# Shaping a minibinder against a SnoaL-like protein

The target is a SnoaL-like protein from Geodermatophilaceae, possibly a single domain of it. Its binding site combines hydrophobic side chains, short strands, and loops rich in proline, glycine and arginine.

Target sequence: MTDARTLAERLFEVIDSHRWADVTTVLHLDAEMSSPFGDRLSIAAWLDVNRSFAAACPDGSHTITDVVDAGVRFAIEGIWTGTHTDPMAGPAGVVPPTGRSVVLPFCGIATRRDERILRDRLPRPADDARPARNAARAGSRPVTSTPPPTRSSR

Starting binder, 87 residues: MLKEELKELKKELKEVLEEISKYITPIEMLVEAAYNGIPSYGEVYNIIQEDDEDLSDEELEEKIKKVKKAIKLLKKYLKKLEEEAEE

Predicted starting complex, target first:
Amino acid sequence: MTDARTLAERLFEVIDSHRWADVTTVLHLDAEMSSPFGDRLSIAAWLDVNRSFAAACPDGSHTITDVVDAGVRFAIEGIWTGTHTDPMAGPAGVVPPTGRSVVLPFCGIATRRDERILRDRLPRPADDARPARNAARAGSRPVTSTPPPTRSSR
Amino acid sequence: MLKEELKELKKELKEVLEEISKYITPIEMLVEAAYNGIPSYGEVYNIIQEDDEDLSDEELEEKIKKVKKAIKLLKKYLKKLEEEAEE
Repeated sequence: MTDARTLAERLFEVIDSHRWADVTTVLHLDAEMSSPFGDRLSIAAWLDVNRSFAAACPDGSHTITDVVDAGVRFAIEGIWTGTHTDPMAGPAGVVPPTGRSVVLPFCGIATRRDERILRDRLPRPADDARPARNAARAGSRPVTSTPPPTRSSR
Repeated sequence: MLKEELKELKKELKEVLEEISKYITPIEMLVEAAYNGIPSYGEVYNIIQEDDEDLSDEELEEKIKKVKKAIKLLKKYLKKLEEEAEE
């Protein structure tokens, strides 16, 4: 059985190298993935999110900071980093590049099957009154599960 | 009168966005919008850039309401960012 870190590393390598067609070597064909913008995403919808972040930050990269391996289930903590060098398109328009560093801590809980990731879930920060989780809200994001980035010097 | 009110509200919205931008990038703000229900950078940017000259009075009233809501949400979020920076 492939360990949890190796599965996560394979997924992030595929995403960070923009080898989108290779994602099913790591994701189960029936995978339901999550993003900040929605749960239970098809592989295609989830890839659209990742492509949008990769388009804005072509140097985007996932770094794993911790792994909790519980067999069928496992948790991955890490940091996604990149540089905002290209325009970012979204539902409400295009945002010009800023040239600034982007740092997004993430945490995800995944389920594996047949040596592939069948599902992930992103813990959501508690509380604000507005429901924001809807697959129809289309957005873009790498595989991350994090609260808003901390303010730090760039 | 409605157009003047909207113009002033857009100026205020732009100022709030500029203050938030001192703390986070548009990409980080996009993720925040998904989690906390504030408008994203792109949504705010588009609202500021839209041409309002051909809007009916009904459309102007609706847009004024939308812009006021965005300002309120963003000011609340800016306060959180300022508090976190002081820790």

All structures and binding effects described here are computational estimates that experiments would have to verify. Each candidate is made from, and compared with, the working design, meaning the best one so far.

## Helix 2 and its flanking loops

The first candidate combines Glu28→Leu and Ala33→Gly in binder helix 2. Glu28 lies against target Val102 and hydrogen-bonds to the backbone of Val103, while Ala33 has no consistent contact. The result is a predicted loss, with no reliable placement of the binder. Leucine cannot make the side-chain hydrogen bond and glycine may loosen the helix, so either could be responsible.

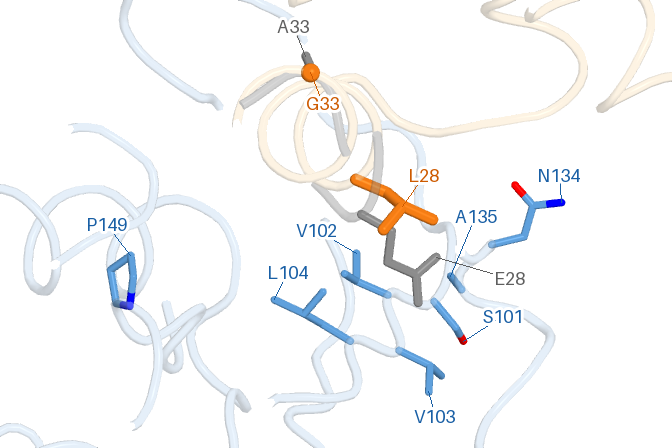
Glu28→Leu and Ala33→Gly with target Val102, Val103 and Leu104, showing old side chains in gray, new ones in orange and target residues in blue. In every panel, a dashed line is a polar contact in that particular model; a bond that most other predictions lack is treated as absent in the text.

Gly37→Pro alters a binder residue in the loop after helix 2 that makes no regular contact. Predicted binding is about unchanged. The proline meets target Pro131, but the binder shifts and its Pro26 loses target His84, so the two effects may cancel.

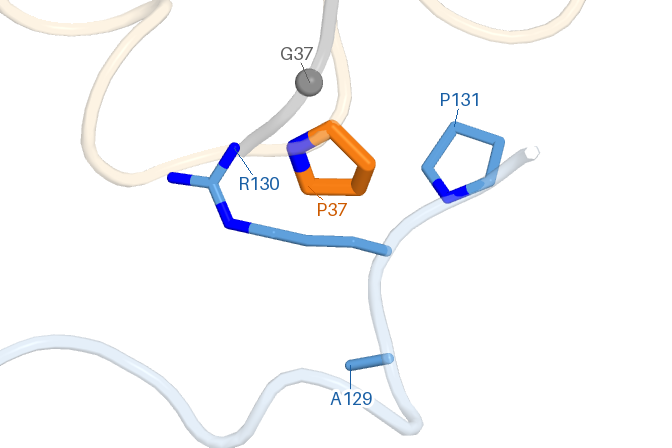
Gly37→Pro with target Ala129, Arg130 and Pro131.

In the same loop, Asn36→Tyr replaces a residue that only grazes target Arg130. The predicted effect is neutral. The ring rests against Arg130, a common pairing, but the binder again moves and its Pro26 leaves target His84, possibly offsetting the new contact.

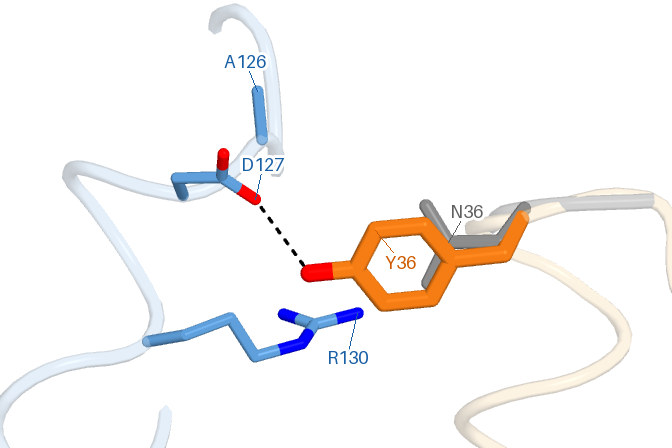
Asn36→Tyr with target Ala126, Asp127 and Arg130, the old binder superimposed on the new pose.

Glu28→Lys reverses the charge of the binder residue touching target Val102 and Val103. It comes with Leu73→Glu in helix 4, at a position without steady target contact. The candidate comes out level in the prediction. Lys28 lies against target Leu104 instead, and Glu73 stays off the interface. In the shifted pose, binder Glu43 gains a backbone hydrogen bond with target Ala92, while binder Pro26 and Asn46 lose packing against His84 and Ala92, respectively. A long, flexible, polar side chain seems tolerable at position 28, at least in this combination.

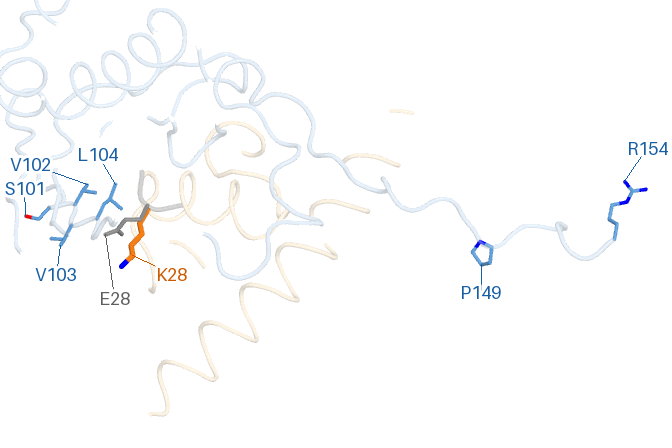
Glu28→Lys with target Val102, Val103 and Leu104.

Leu30→Tyr changes a helix 2 residue that sits against target Phe37 and Met88. This candidate is a poorer predicted binder, and its position on the target is uncertain. A rigid ring with a hydroxyl group probably fits this hydrophobic patch less well than leucine.

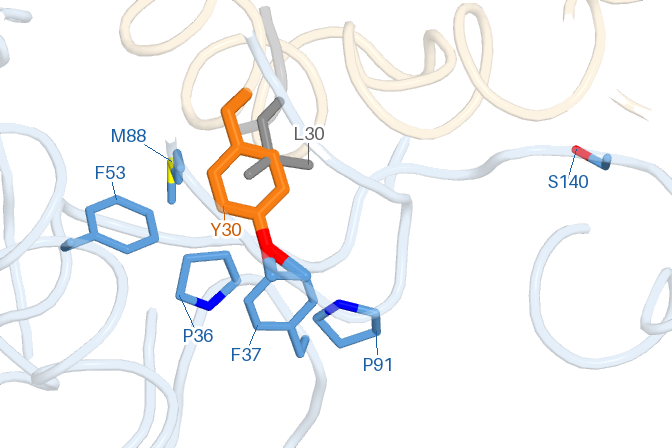
Leu30→Tyr with target Pro36, Phe37, Phe53 and Met88.

Glu32→Leu removes a charge from helix 2, at a residue with no lasting target contact. The predicted effect is negative, and no dependable binding arrangement emerges. The contacts do not explain this result.

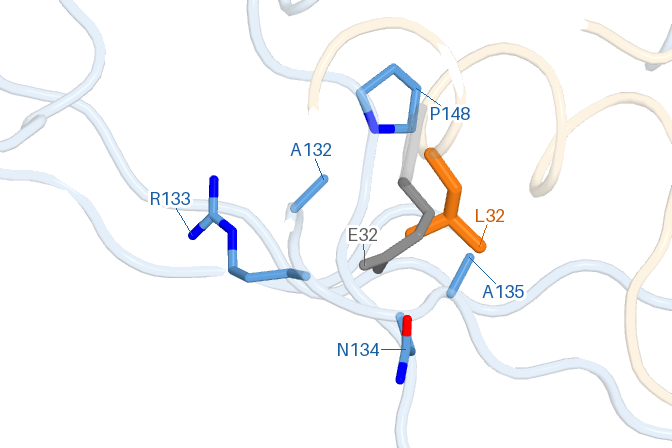
Glu32→Leu with target Arg133, Asn134 and Pro148.

The next candidate pairs Thr25→Asp with Gly37→Pro. Binder Thr25, just before helix 2, leans on target Arg100, while Gly37 has no regular partner. The pair gives a predicted gain and becomes the working design. Asp25 hydrogen-bonds to target His84 and Thr98 and fits against His84 and Val102, as binder Pro26 gives up His84 in the adjusted pose. Pro37 makes no steady contact. Because the proline alone was neutral, the gain probably comes mainly from the aspartate, whose carboxylate can accept hydrogen bonds from both polar partners.

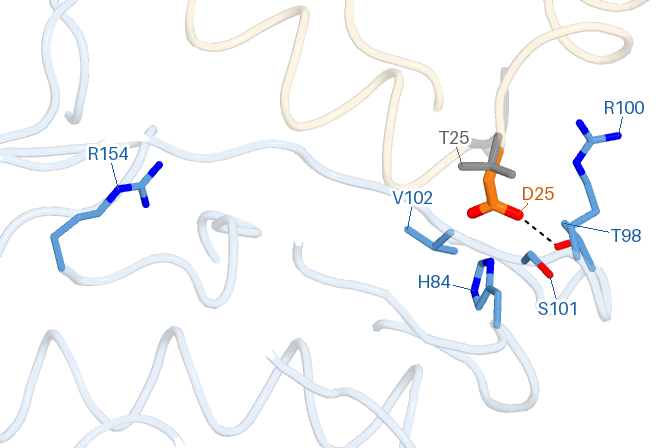
Thr25→Asp with target His84, Thr98, Arg100 and Val102.

Asp25→Glu lengthens the binder side chain bonded to target His84 and Thr98 by one methylene group. The modelled interaction gets weaker, and the binder has no well-defined placement. Since the charge is the same, the extra length likely carries the carboxylate past its partners.

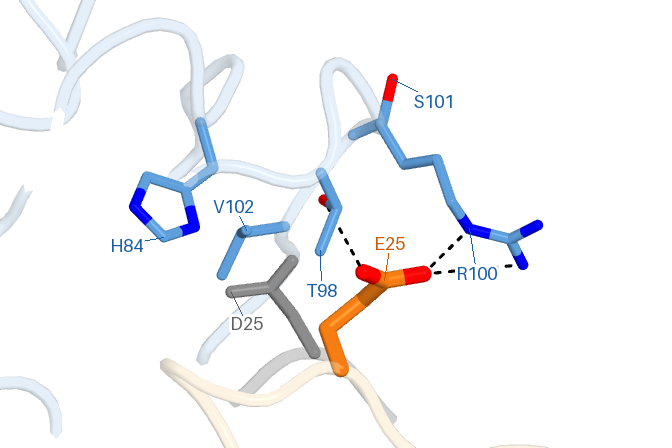
Asp25→Glu with target His84, Thr98 and Val102.

Leu30→Tyr is tested again in the new working design, where the leucine only lightly touches target Phe37 and Met88. It comes out behind in the prediction, with no trustworthy pose. Light contact evidently need not mean there is room for a larger, more polar residue.

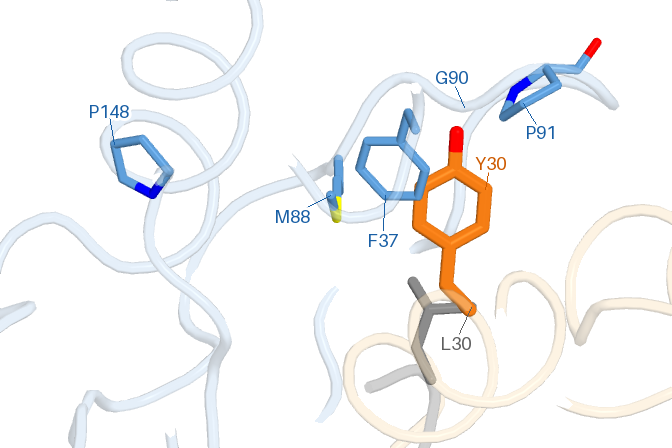
Leu30→Tyr with target Phe37, Met88, Gly90 and Pro91.

Glu28→Trp replaces a binder side chain that now spans target Val102 and Leu104 while bonding to the Val103 backbone. The predicted loss is large, and the complex cannot be modelled with confidence. Although the neighboring target side chains are hydrophobic, the indole is probably too bulky and rigid to lie along this strand as glutamate or lysine can.

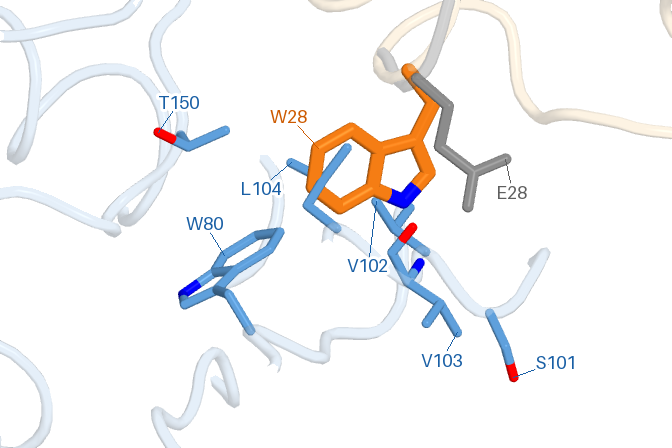
Glu28→Trp with target Val102, Val103 and Leu104, the variant superimposed on the earlier design's pose.

## Helix 3 and the target loop around Ala92

Gly42→Asp adds a side chain to binder helix 3, where the glycine has no consistent contact. The modelled interaction gets stronger, and the substitution is carried forward. With a shift in pose, Asp42 nestles against target Gly90, Ala92 and Gly93 and hydrogen-bonds to the backbone of Ala92 and Gly93. These small residues likely leave their backbone NH groups accessible to a carboxylate. Replacing glycine may also steady the helix.

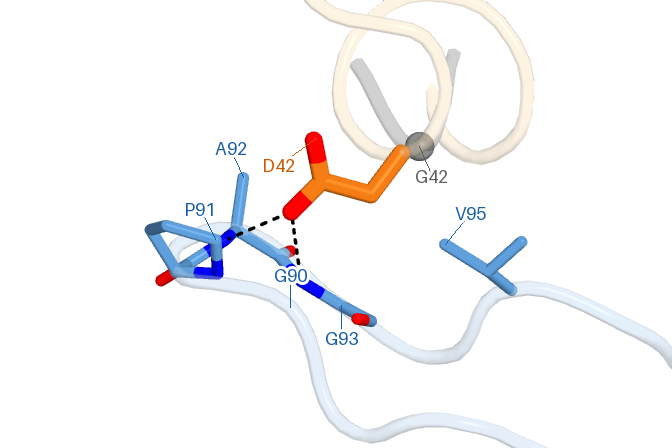
Gly42→Asp with target Gly90, Pro91, Ala92 and Gly93.

One turn along the helix, Asn46→His replaces a residue that hydrogen-bonds to the backbone of target Ala92. Predicted binding stays about the same, so the working design keeps asparagine. The histidine merely brushes Ala92, and in the shifted pose binder Leu30 and Asp42 lose packing against target Met88 and Gly93, respectively. The Asn46 bond appears dispensable, perhaps because Asp42 already holds this loop.

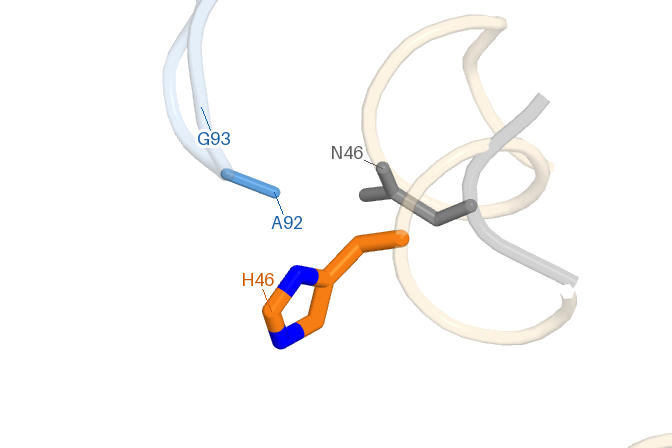
Asn46→His with target Ala92 and Gly93.

## The target strand around Val103

Glu28→Asp shortens the binder side chain that contacts target Val102 and Leu104 and bonds to the Val103 backbone. The candidate is a much poorer predicted binder. Asp28 hardly reaches any of these residues, the pose changes, and binder Val31 loses target Pro36. Length seems to matter more than charge here, since the longer lysine was tolerated in its paired test and the shorter acid is not.

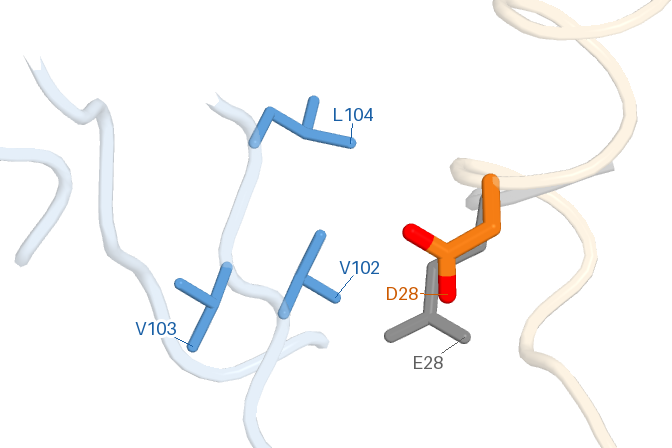
Glu28→Asp with target Val102, Val103 and Leu104, the old binder superimposed on the new pose.

## The supporting helices and the interface rim

Leu81→Trp enlarges a residue in binder helix 4 that has no steady target contact. The predicted effect is positive, and this becomes the working design. Trp81 has no steady contact either, but the pose shifts. Binder Leu30 gains target Gly90, and binder Asp42 gains Pro91 and Val95, while binder Tyr41 loses Val95. The effect is presumably indirect, perhaps through the packing of the binder's helices, and the contacts do not establish a cause.

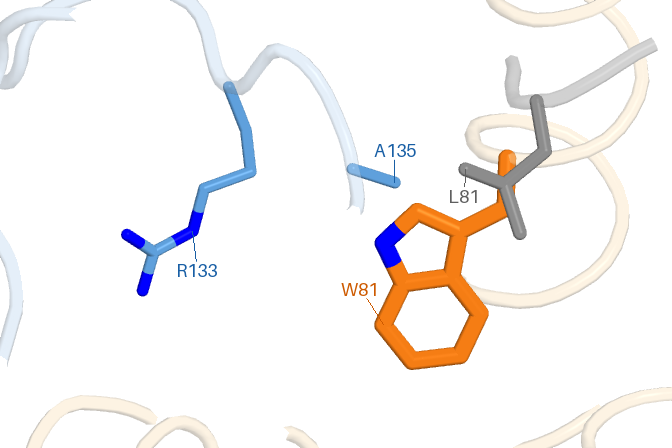
Leu81→Trp with target Arg133 and Ala135.

Another candidate combines Ser21→Met in helix 1, Asn36→Thr in the loop after helix 2, and Ala70→Leu in helix 4. Binder Ser21 bonds through its backbone to target Arg100, Asn36 now hydrogen-bonds to target Arg130, and Ala70 has no regular contact. The candidate comes out ahead in the prediction, and all three substitutions are kept.

Met21 retains the backbone bond, the Thr36 backbone bonds to target Arg130 and Arg133, and Leu70 remains off the interface. Binder Ile24 adds a backbone bond to target Arg100, and binder Tyr35 and Ser40 reach target Pro125 and Pro91, respectively, although Leu30 loses Gly90. Better presentation of the binder's backbone to the arginines may explain the gain, but no single substitution can be credited.

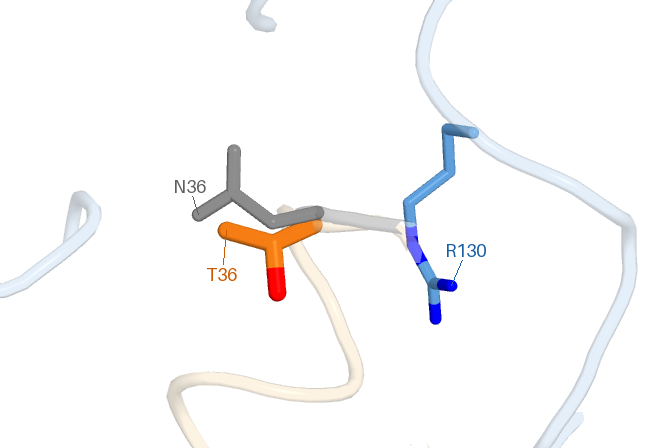
Asn36→Thr with target Arg130, the old binder superimposed on the new pose.

## The start of helix 2

Asp25→Phe and Glu28→Leu make two acidic binder residues hydrophobic. Asp25 bonds to target His84 and Thr98, Glu28 bonds to the Val103 backbone, and both touch Val102. The result is a large predicted loss, with no reliable pose. Neither new side chain can make those hydrogen bonds, and added hydrophobic surface apparently does not compensate. Their separate contributions are unresolved.

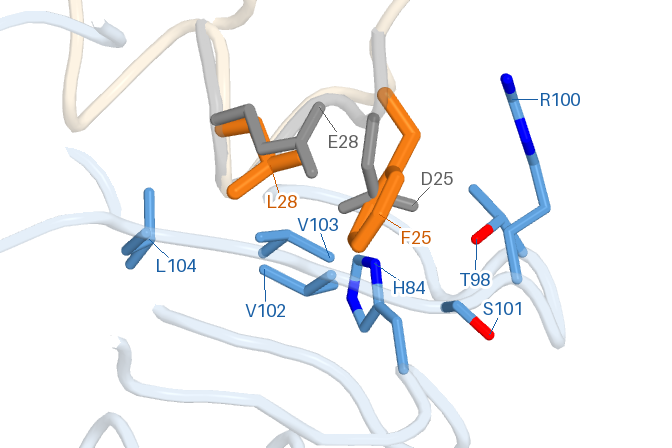
Asp25→Phe and Glu28→Leu with target His84, Thr98, Val102 and Val103, the variant superimposed on the earlier design's pose.

## The resulting design

The best design carries Ser21→Met, Thr25→Asp, Asn36→Thr, Gly37→Pro, Gly42→Asp, Ala70→Leu and Leu81→Trp. It is a far better predicted binder than the starting design, and its interface is modelled with confidence.

Final sequence: MLKEELKELKKELKEVLEEIMKYIDPIEMLVEAAYTPIPSYDEVYNIIQEDDEDLSDEELEEKIKKVKKLIKLLKKYLKKWEEEAEE

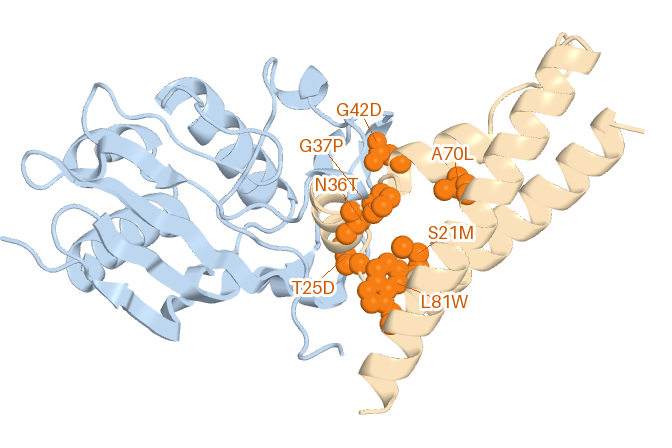
The whole final complex, with the target in pale blue, the binder in pale orange and side chains that differ from the start as orange spheres.

## What the target wants from a binder

The predictions favor a hydrophobic face on binder helix 2. Ile27, Leu30, Val31 and Ala34 together cover target Pro36, Phe37, Phe53 and Met88, and Tyr35 extends the contact to target Arg124, Pro125 and the stretch from Thr146 to Pro148. Of these binder positions, only 30 was varied, and it prefers leucine to tyrosine.

Around that face, the predictions favor polar side chains of the right length. Binder position 25 suits a short aspartate that bonds to target His84 and Thr98. Position 28 suits a longer glutamate that reaches the target Val103 backbone, with lysine apparently tolerated. Position 42 suits an aspartate directed at the backbone of target Ala92 and Gly93.

At the rim, target Arg100, Arg130 and Arg133 engage the binder's backbone at positions 21 and 24 and in the stretch from 33 to 38, so backbone shape may matter more there than side-chain identity. Trp81 is also favored, although it makes no steady contact.

The predictions argue against lengthening binder Asp25, shortening Glu28 or making it bulky, and turning both residues hydrophobic. They also disfavor tyrosine at position 30 and leucine at position 32, the latter showing that a residue without steady target contact is not necessarily free to change.